Q: Which surface of the target does this nanobody cover? The target is a MarR-family DNA-binding transcriptional regulator from Bacillota.

Target sequence: MKDFNIDDSLGFIVAKTNYFMKTYFSKLIKDNGLNVTTEQWAILNAIYHNPGASQTDLARACLKDKTNVTRILDLLVKKGYVVRNIDINDRRIYSITLTEQGENALELLIEISNNANKACISDLNKDEYQELVRSLRIISSSIEKLL

Starting nanobody: EVQLVESGGGVVQPGGSLRLSCAASGFSIRYTVLYWYRQAAGIERELIASITGQDYTQYVDSVKGRFTISRDNSENTMYLQMNSLRAEDTGLYYCAKQDVESSARARTSEDVELVWGQGTLVTVSS

Predicted complex (target, then binder):
């Protein structure tokens, strides 16, 4: 067991990297005066790219369960960032869209995300970055097949 | 003061075309979901088309391919282009917007309150 070190395991390295990237992004969001979590950011971004999507569609797009998406949407509605709209084809569901305040917040969040991404990879050259992304996609695909 | 004013209704023969306008004031249509409803005599208002602030459109099957909803943010105006009109399209046409306060509290689309225009009459003569 003297050769095992959790600090060198892929699972720990990926988890630690994700933690620092999310923490840095959250810091930048707060530094810009926004009260938005990274979960809320993900839902806002999904709404923008899926206009008129239902809560079920958003859950699928964000890889989240419906209960979690509903909780996040309730918070975003209270913040004035999203509204639930009449769906013309099914009166039991909502189409979800951004408000003016939500769109303005999202525009700023996208800019912050771009800046955070530049900082996260600043010590990598282009080839290193591209190879990292490619390798992570291979790993994800391989593991998904085993589930 | 929020207002919606429809115009462009009239009398047209079957197969003809009309373009309805909904001029909005007191709010920006850019961020608002807007609706067209129609009402034939003795029948409830029917939601027939919607457009979101991101230009996502929906239509009921009876008007798909014949009606086109659009908007011009610079004129703060929504439009309904109606082609291949049929006698069944005769009725009073309303534009509507979702009331923001009531939609924030609604749990189903049935609880959503709407702000209505006055309506414009379309008659397709047979």
């Amino acid at each position: 067991m003297k050769d095992f070190n959790i600090d060198d395991s892929l699972g720990f390295i990926v988890a630690k990297t994700n933690y620092f990237m999310k923490t840095y992004f959250s810091k930048l969001i707060k530094d810009n005066g926004l009260n938005v979590t990274t979960e809320q950011w993900a839902i806002l971004n999904a709404i923008y790219h899926n206009p008129g999507a239902s809560q079920t569609d958003l859950a699928r797009a964000c890889l989240k369960d419906k209960t979690n998406v509903t909780r996040i949407l309730d918070l975003l509605v209270k913040k004035g960032y999203v509204v639930r709209n009449i769906d013309i084809n099914d009166r039991r569901i909502y189409s979800i869209t951004l408000t003016e305040q939500g769109e303005n917040a999202l525009e700023l969040l996208i800019e912050i995300s771009n800046n955070a991404n530049k900082a996260c990879i600043s010590d990598l050259n282009k080839d290193e970055y591209q190879e990292l992304v490619r390798s992570l996609r291979i790993i994800s695909s391989s593991i998904e097949k085993l589930l | 003061e929020v207002q919606l004013v429809e115009s462009g209704g009239g009398v047209v023969q079957p197969g003809g075309s009309l373009r309805l306008s909904c001029a909005a004031s007191g709010f920006s249509i850019r961020y608002t979901v807007l609706y067209w409803y129609r009402q034939a005599a003795g029948i409830e208002r029917e939601l027939i088309a919607s457009i979101t602030g991101q230009d996502y459109t929906q239509y009921v099957d009876s008007v798909k391919g014949r009606f086109t909803i659009s908007r011009d943010n610079s004129e703060n105006t929504m439009y309904l282009q109606m082609n291949s009109l049929r006698a069944e399209d005769t009725g009073l046409y309303y534009c509507a917007k979702q009331d923001v306060e009531s939609s924030a509290r609604a749990r189903t689309s049935e609880d959503v309150e709407l702000v209505w225009g006055q309506g414009t009459l379309v008659t397709v003569s047979s």

A: The site of interest spans the target's strands, the loop between them and nearby helices. All structures and changes in binding here are predicted, not measured. Numbering runs sequentially along each chain, with no antibody scheme.

Q: Does binding rise after Y31D/Y35D, in CDR1?

A: The starting design has no reliable placement, so the tyrosines' contacts are unknown. No, predicted binding falls. The mutant cannot be placed either, leaving the drop unexplained, and the start is kept.

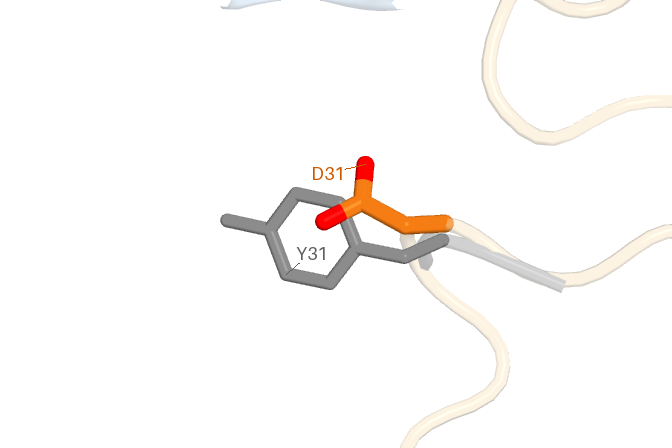
Y31D, with the old binder overlaid on the new pose, the old side chain gray and the new orange; target residues, blue elsewhere, are too distant to draw. The close-ups each come from a single predicted structure, whose polar contacts are dashed; the discussion ignores those that don't recur across predictions.

Q: Is Q54R, in CDR2, likely to make the binder stickier?

A: Gln54's partners are equally uncertain. Yes, it is predicted to be stickier, and becomes the best design so far. Arg54 lies against target Tyr48 and hydrogen-bonds to it, which may help settle the binder.

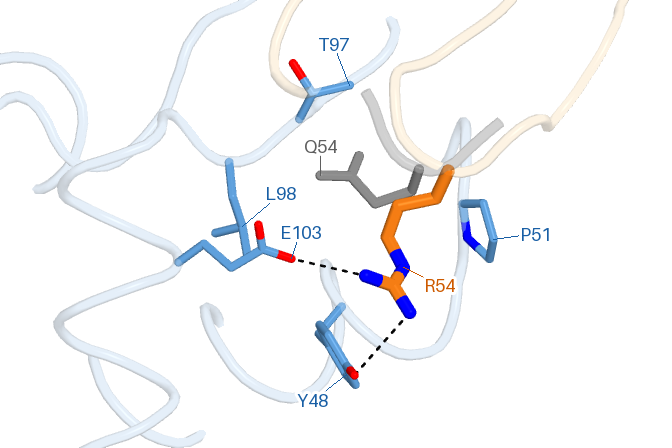
Q54R, with target Tyr48, Pro51 and Glu103.

Q: Does V112I, in CDR3, improve binding?

A: Val112 rests on target Ile86. Yes, predicted binding improves greatly, and the edit is carried forward. Ile112 reaches both Asn85 and Ile86 on the target, so its extra carbon probably fills space. Elsewhere, binder Arg54 meets target Glu103, the binder's Ala104 backbone hydrogen-bonds to target Arg84, and binder Arg107 forms a salt bridge with target Asp74.

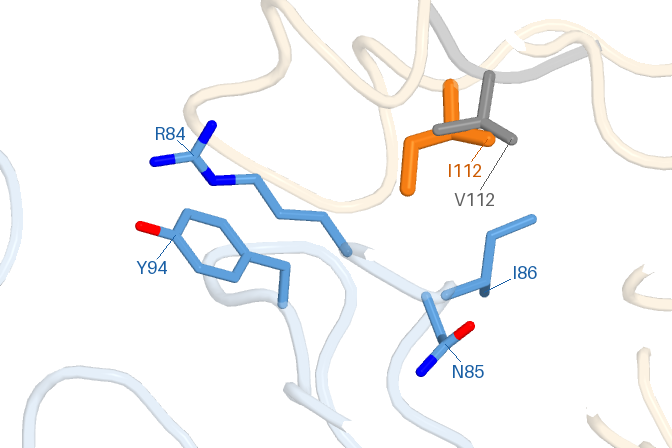
V112I, with target Arg84, Asn85, Ile86 and Tyr94.

Q: Would you class S50M/Y59D as affinity-enhancing, affinity-reducing or neutral?

A: Both original CDR2 residues only graze target Ile88. The prediction is neutral, and the pair is not kept. Met50 reaches target Asn85 without evident benefit, while Asp59 stays at the margin.

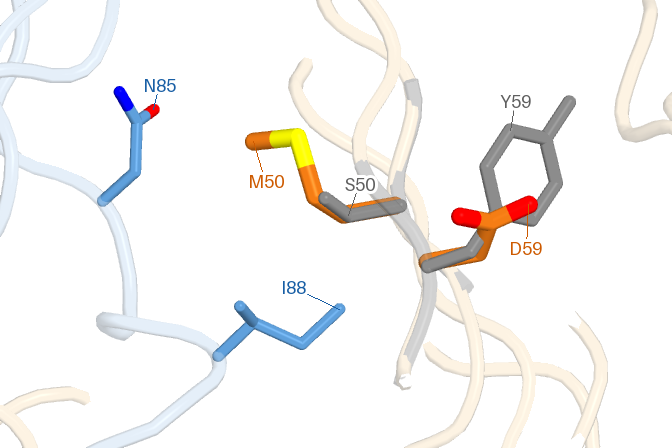
S50M/Y59D, with target Asn85 and Ile88.

Q: Is the T108W mutant worse at binding than the best design so far?

A: Thr108, in CDR3, sits against target Arg92. Yes, it is predicted to be far worse. Trp108 trades that contact for a hydrogen bond from its backbone to target Tyr94, and binder Ala104 and Arg107 lose their bonds to target Arg84 and Asp74. The bulky ring may displace the loop.

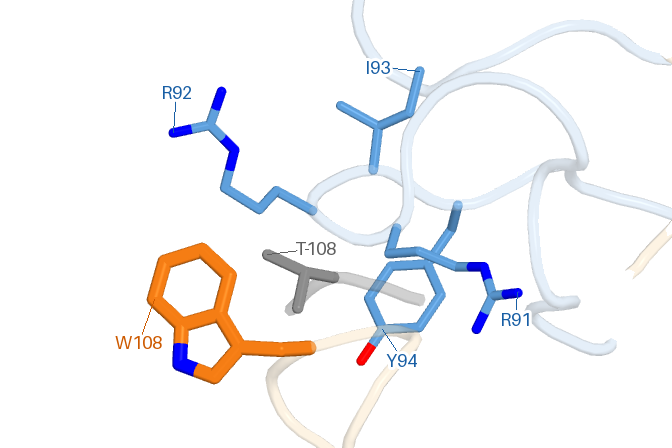
T108W, with target Arg91, Arg92, Ile93 and Tyr94.

Q: Does S109L bring about stronger binding?

A: Ser109, in CDR3, touches target Ile86 and Arg91 and hydrogen-bonds to the target backbone at Asp87, Arg91 and Ile93. No, modelled binding weakens. Leucine adds contact with target Arg92 and Tyr94 but loses those hydrogen bonds, suggesting that a greasy side chain is a poor substitute for a donor here.

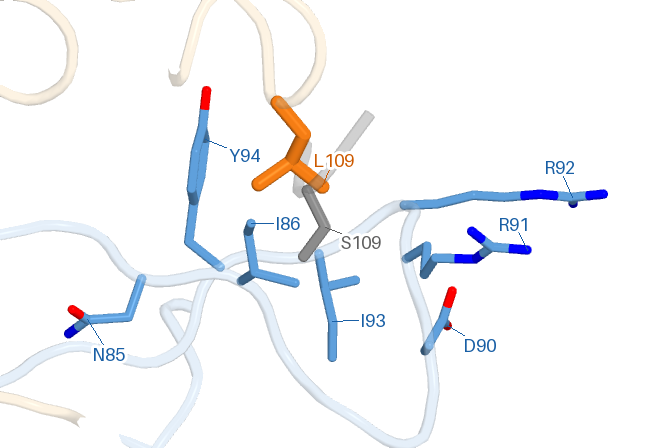
S109L, with target Ile86, Arg91, Arg92 and Tyr94.

Q: Does binding rise after A106E?

A: Ala106, also in CDR3, just brushes target Arg84 and Tyr94. No, predicted binding falls sharply. Glu106 hardly engages Arg84 despite their opposite charges, and binder Ala104 and Arg107 again lose their bonds. The loop may need a small residue here.

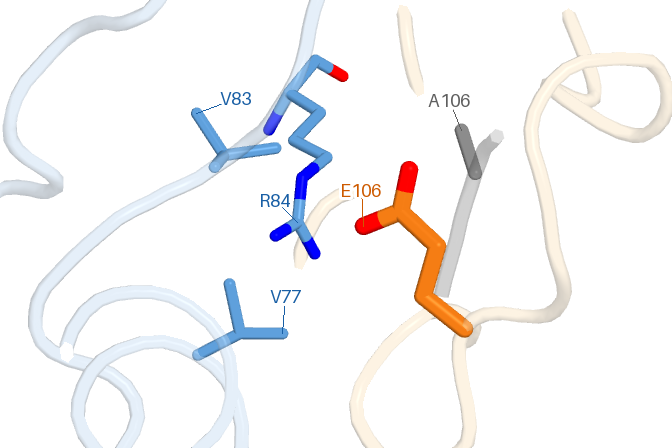
A106E, with the old binder overlaid on the new pose beside target Val77, Val83 and Arg84.

Q: Is Y59L/T108Q likely to make the binder stickier?

A: Tyr59 skims target Ile88, and Thr108 leans on target Arg92. No, it is expected to be much less sticky. Leu59 remains peripheral, while Gln108 shifts to target Tyr94 as tryptophan did, with the same bonds lost nearby. That resemblance points to position 108, though this pair does not isolate it.

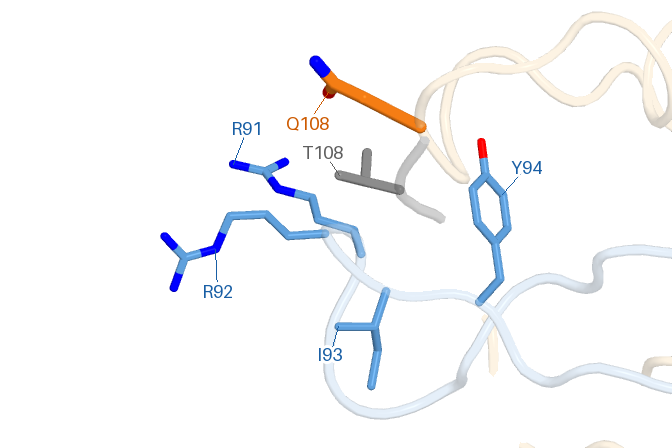
T108Q, with target Arg91, Arg92, Ile93 and Tyr94.

Q: Does A106W improve binding?

A: This replaces the alanine lying lightly against target Arg84 and Tyr94. No, it makes computed binding far worse. The contacts are essentially unchanged and do not explain why, although both larger replacements now suggest limited room.

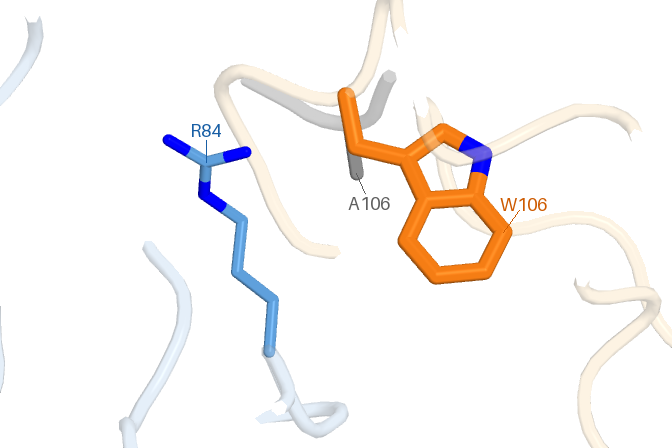
A106W, with target Arg84.

Q: How would you classify the effect of T32A/V33S on affinity?

A: In CDR1, Thr32 has no lasting target contact, while Val33 rests against target Val83 and Asn85. The pair is predicted to be affinity-enhancing, and joins Q54R/V112I in the best design so far. Ala32 still has no steady partner, but Ser33 hydrogen-bonds to Asn85. Binder Arg30 gains a salt bridge with target Glu100, and binder Tyr31 a hydrogen bond to target Glu103. A hydroxyl plausibly suits the asparagine's amide, but neither edit can be credited alone.

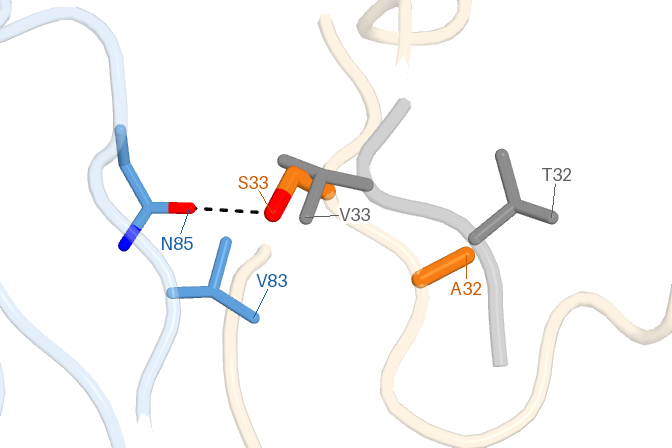
T32A/V33S, with target Val83 and Asn85.

Q: Is the S109R mutant worse than that design?

A: Ser109 still bonds to the target backbone at Asp87, Arg91 and Ile93. No, predicted binding is equivalent, so serine stays. Arg109 keeps a hydrogen bond to Asp87, though it approaches the like charge of Arg91. Being a donor may be why it fares better than leucine. Binder Ala104 and Arg107 lose their bonds here too, so those losses alone cannot explain the earlier large drops.

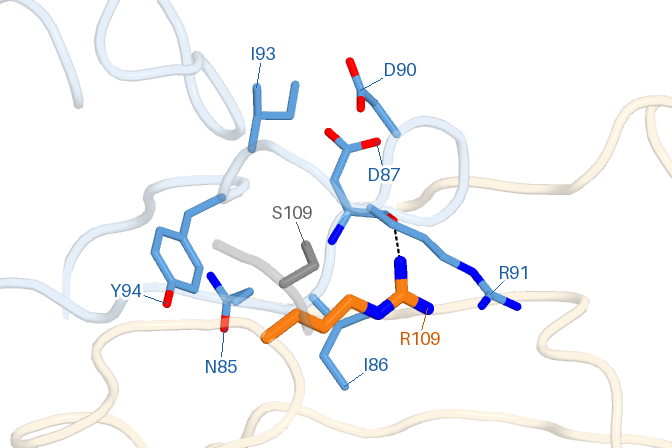
S109R, with target Ile86, Asp87, Arg91 and Ile93.

Q: Does Y35V/R54Y bring about stronger binding?

A: Tyr35 lies on target Ile86 and hydrogen-bonds to its backbone, while Arg54 forms a salt bridge with target Glu103. No, predicted binding weakens. Val35 makes no steady contact, and Tyr54 touches Glu103 without pairing with its charge. Either loss could be responsible.

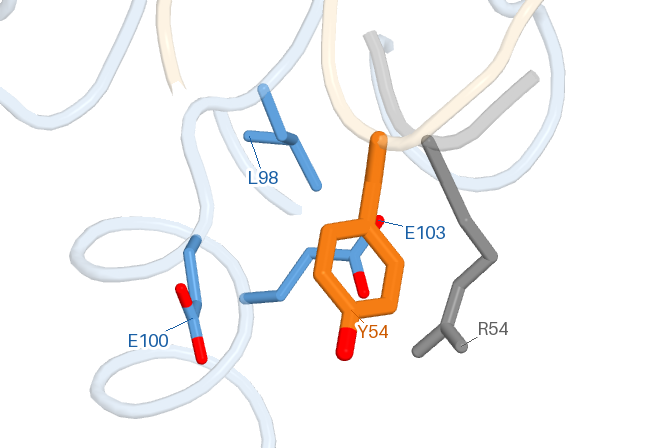
R54Y, with target Leu98, Glu100 and Glu103.

Q: Does binding rise after G53L/S103R?

A: Gly53, in CDR2, scarcely meets target Thr97 and Leu98, and Ser103, in CDR3, grazes target Arg84. No, modelled binding falls. Both new side chains reach target Val83, and Leu53 also meets target Thr99, but binder Tyr31 loses its packing against target Thr99 and Glu100 and its hydrogen bond to Glu103. The added bulk may push the tyrosine aside.

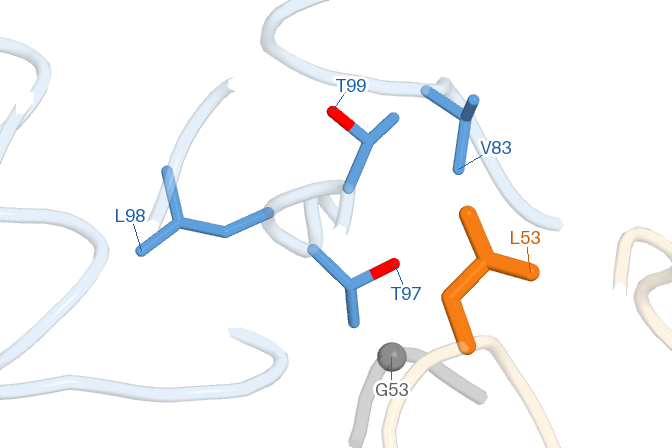
G53L, with target Val83, Thr97, Leu98 and Thr99.

Q: Is Y31R/Q58M likely to make the binder stickier?

A: Tyr31 covers target Thr99, Glu100 and Glu103, and Gln58, in CDR2, touches target Ile88. No, predicted binding is about unchanged, and neither edit is kept. Arg31 forms a salt bridge with Glu103, perhaps offsetting the lost ring, while Met58 maintains the Ile88 contact.

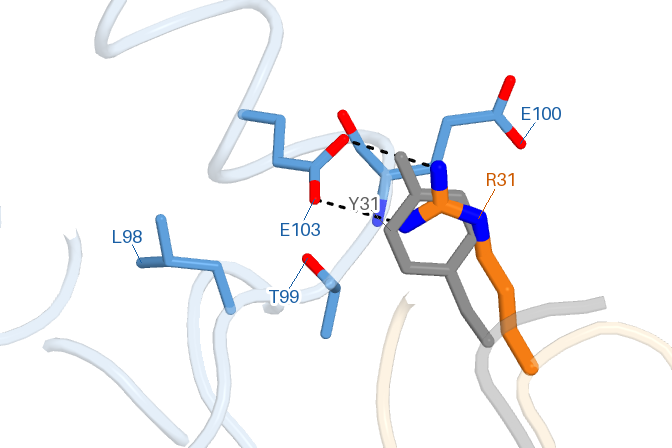
Y31R, with target Thr99, Glu100 and Glu103.

Q: Does Q58K improve binding?

A: Gln58 again starts against target Ile88. No, the prediction is roughly neutral, so glutamine stays. Lys58 keeps that contact and adds a salt bridge with target Asp87, whose benefit may be cancelled by the cost of taking water from both charges.

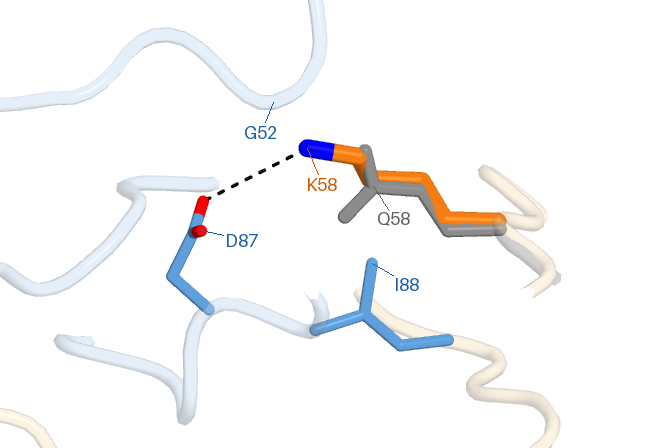
Q58K, with target Gly52, Asp87 and Ile88.

Q: Which design ranks highest overall?

A: The T32A/V33S/Q54R/V112I mutant, which is predicted to bind far better than the start and has a confidently modelled interface.

Its sequence: EVQLVESGGGVVQPGGSLRLSCAASGFSIRYASLYWYRQAAGIERELIASITGRDYTQYVDSVKGRFTISRDNSENTMYLQMNSLRAEDTGLYYCAKQDVESSARARTSEDIELVWGQGTLVTVSS

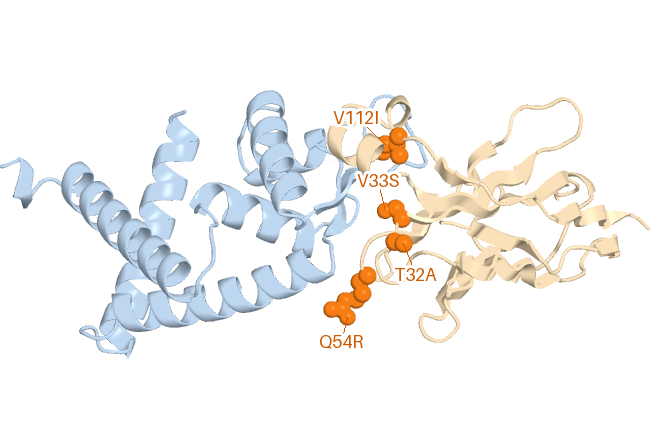
The whole final complex, with the target pale blue, the binder pale orange and the side chains changed from the start as orange spheres.

Q: What does this target want from a binder?

A: The predictions favor hydrophobic cover over target Ile86, from binder Ile112, Tyr35 and Leu114, and over target Ile88, from framework Leu47 and Val60. Isoleucine at 112 gives the clearest gain. Around that patch they favor polar partners: binder Ser33 for target Asn85, a hydrogen-bond donor at binder 109 for the target loop's backbone, and binder Arg30 and Arg54, with tyrosine or arginine at 31, for target Glu100 and Glu103. Binder Arg107 and Glu110 pair with target Asp74 and Arg91.

They also favor keeping binder Ala106 and Thr108 small, and disfavor leucine at 109, added bulk at 53 and 103 together, and giving up Tyr35 and Arg54 together. An extra contact, even a salt bridge at binder 58, need not improve predicted binding.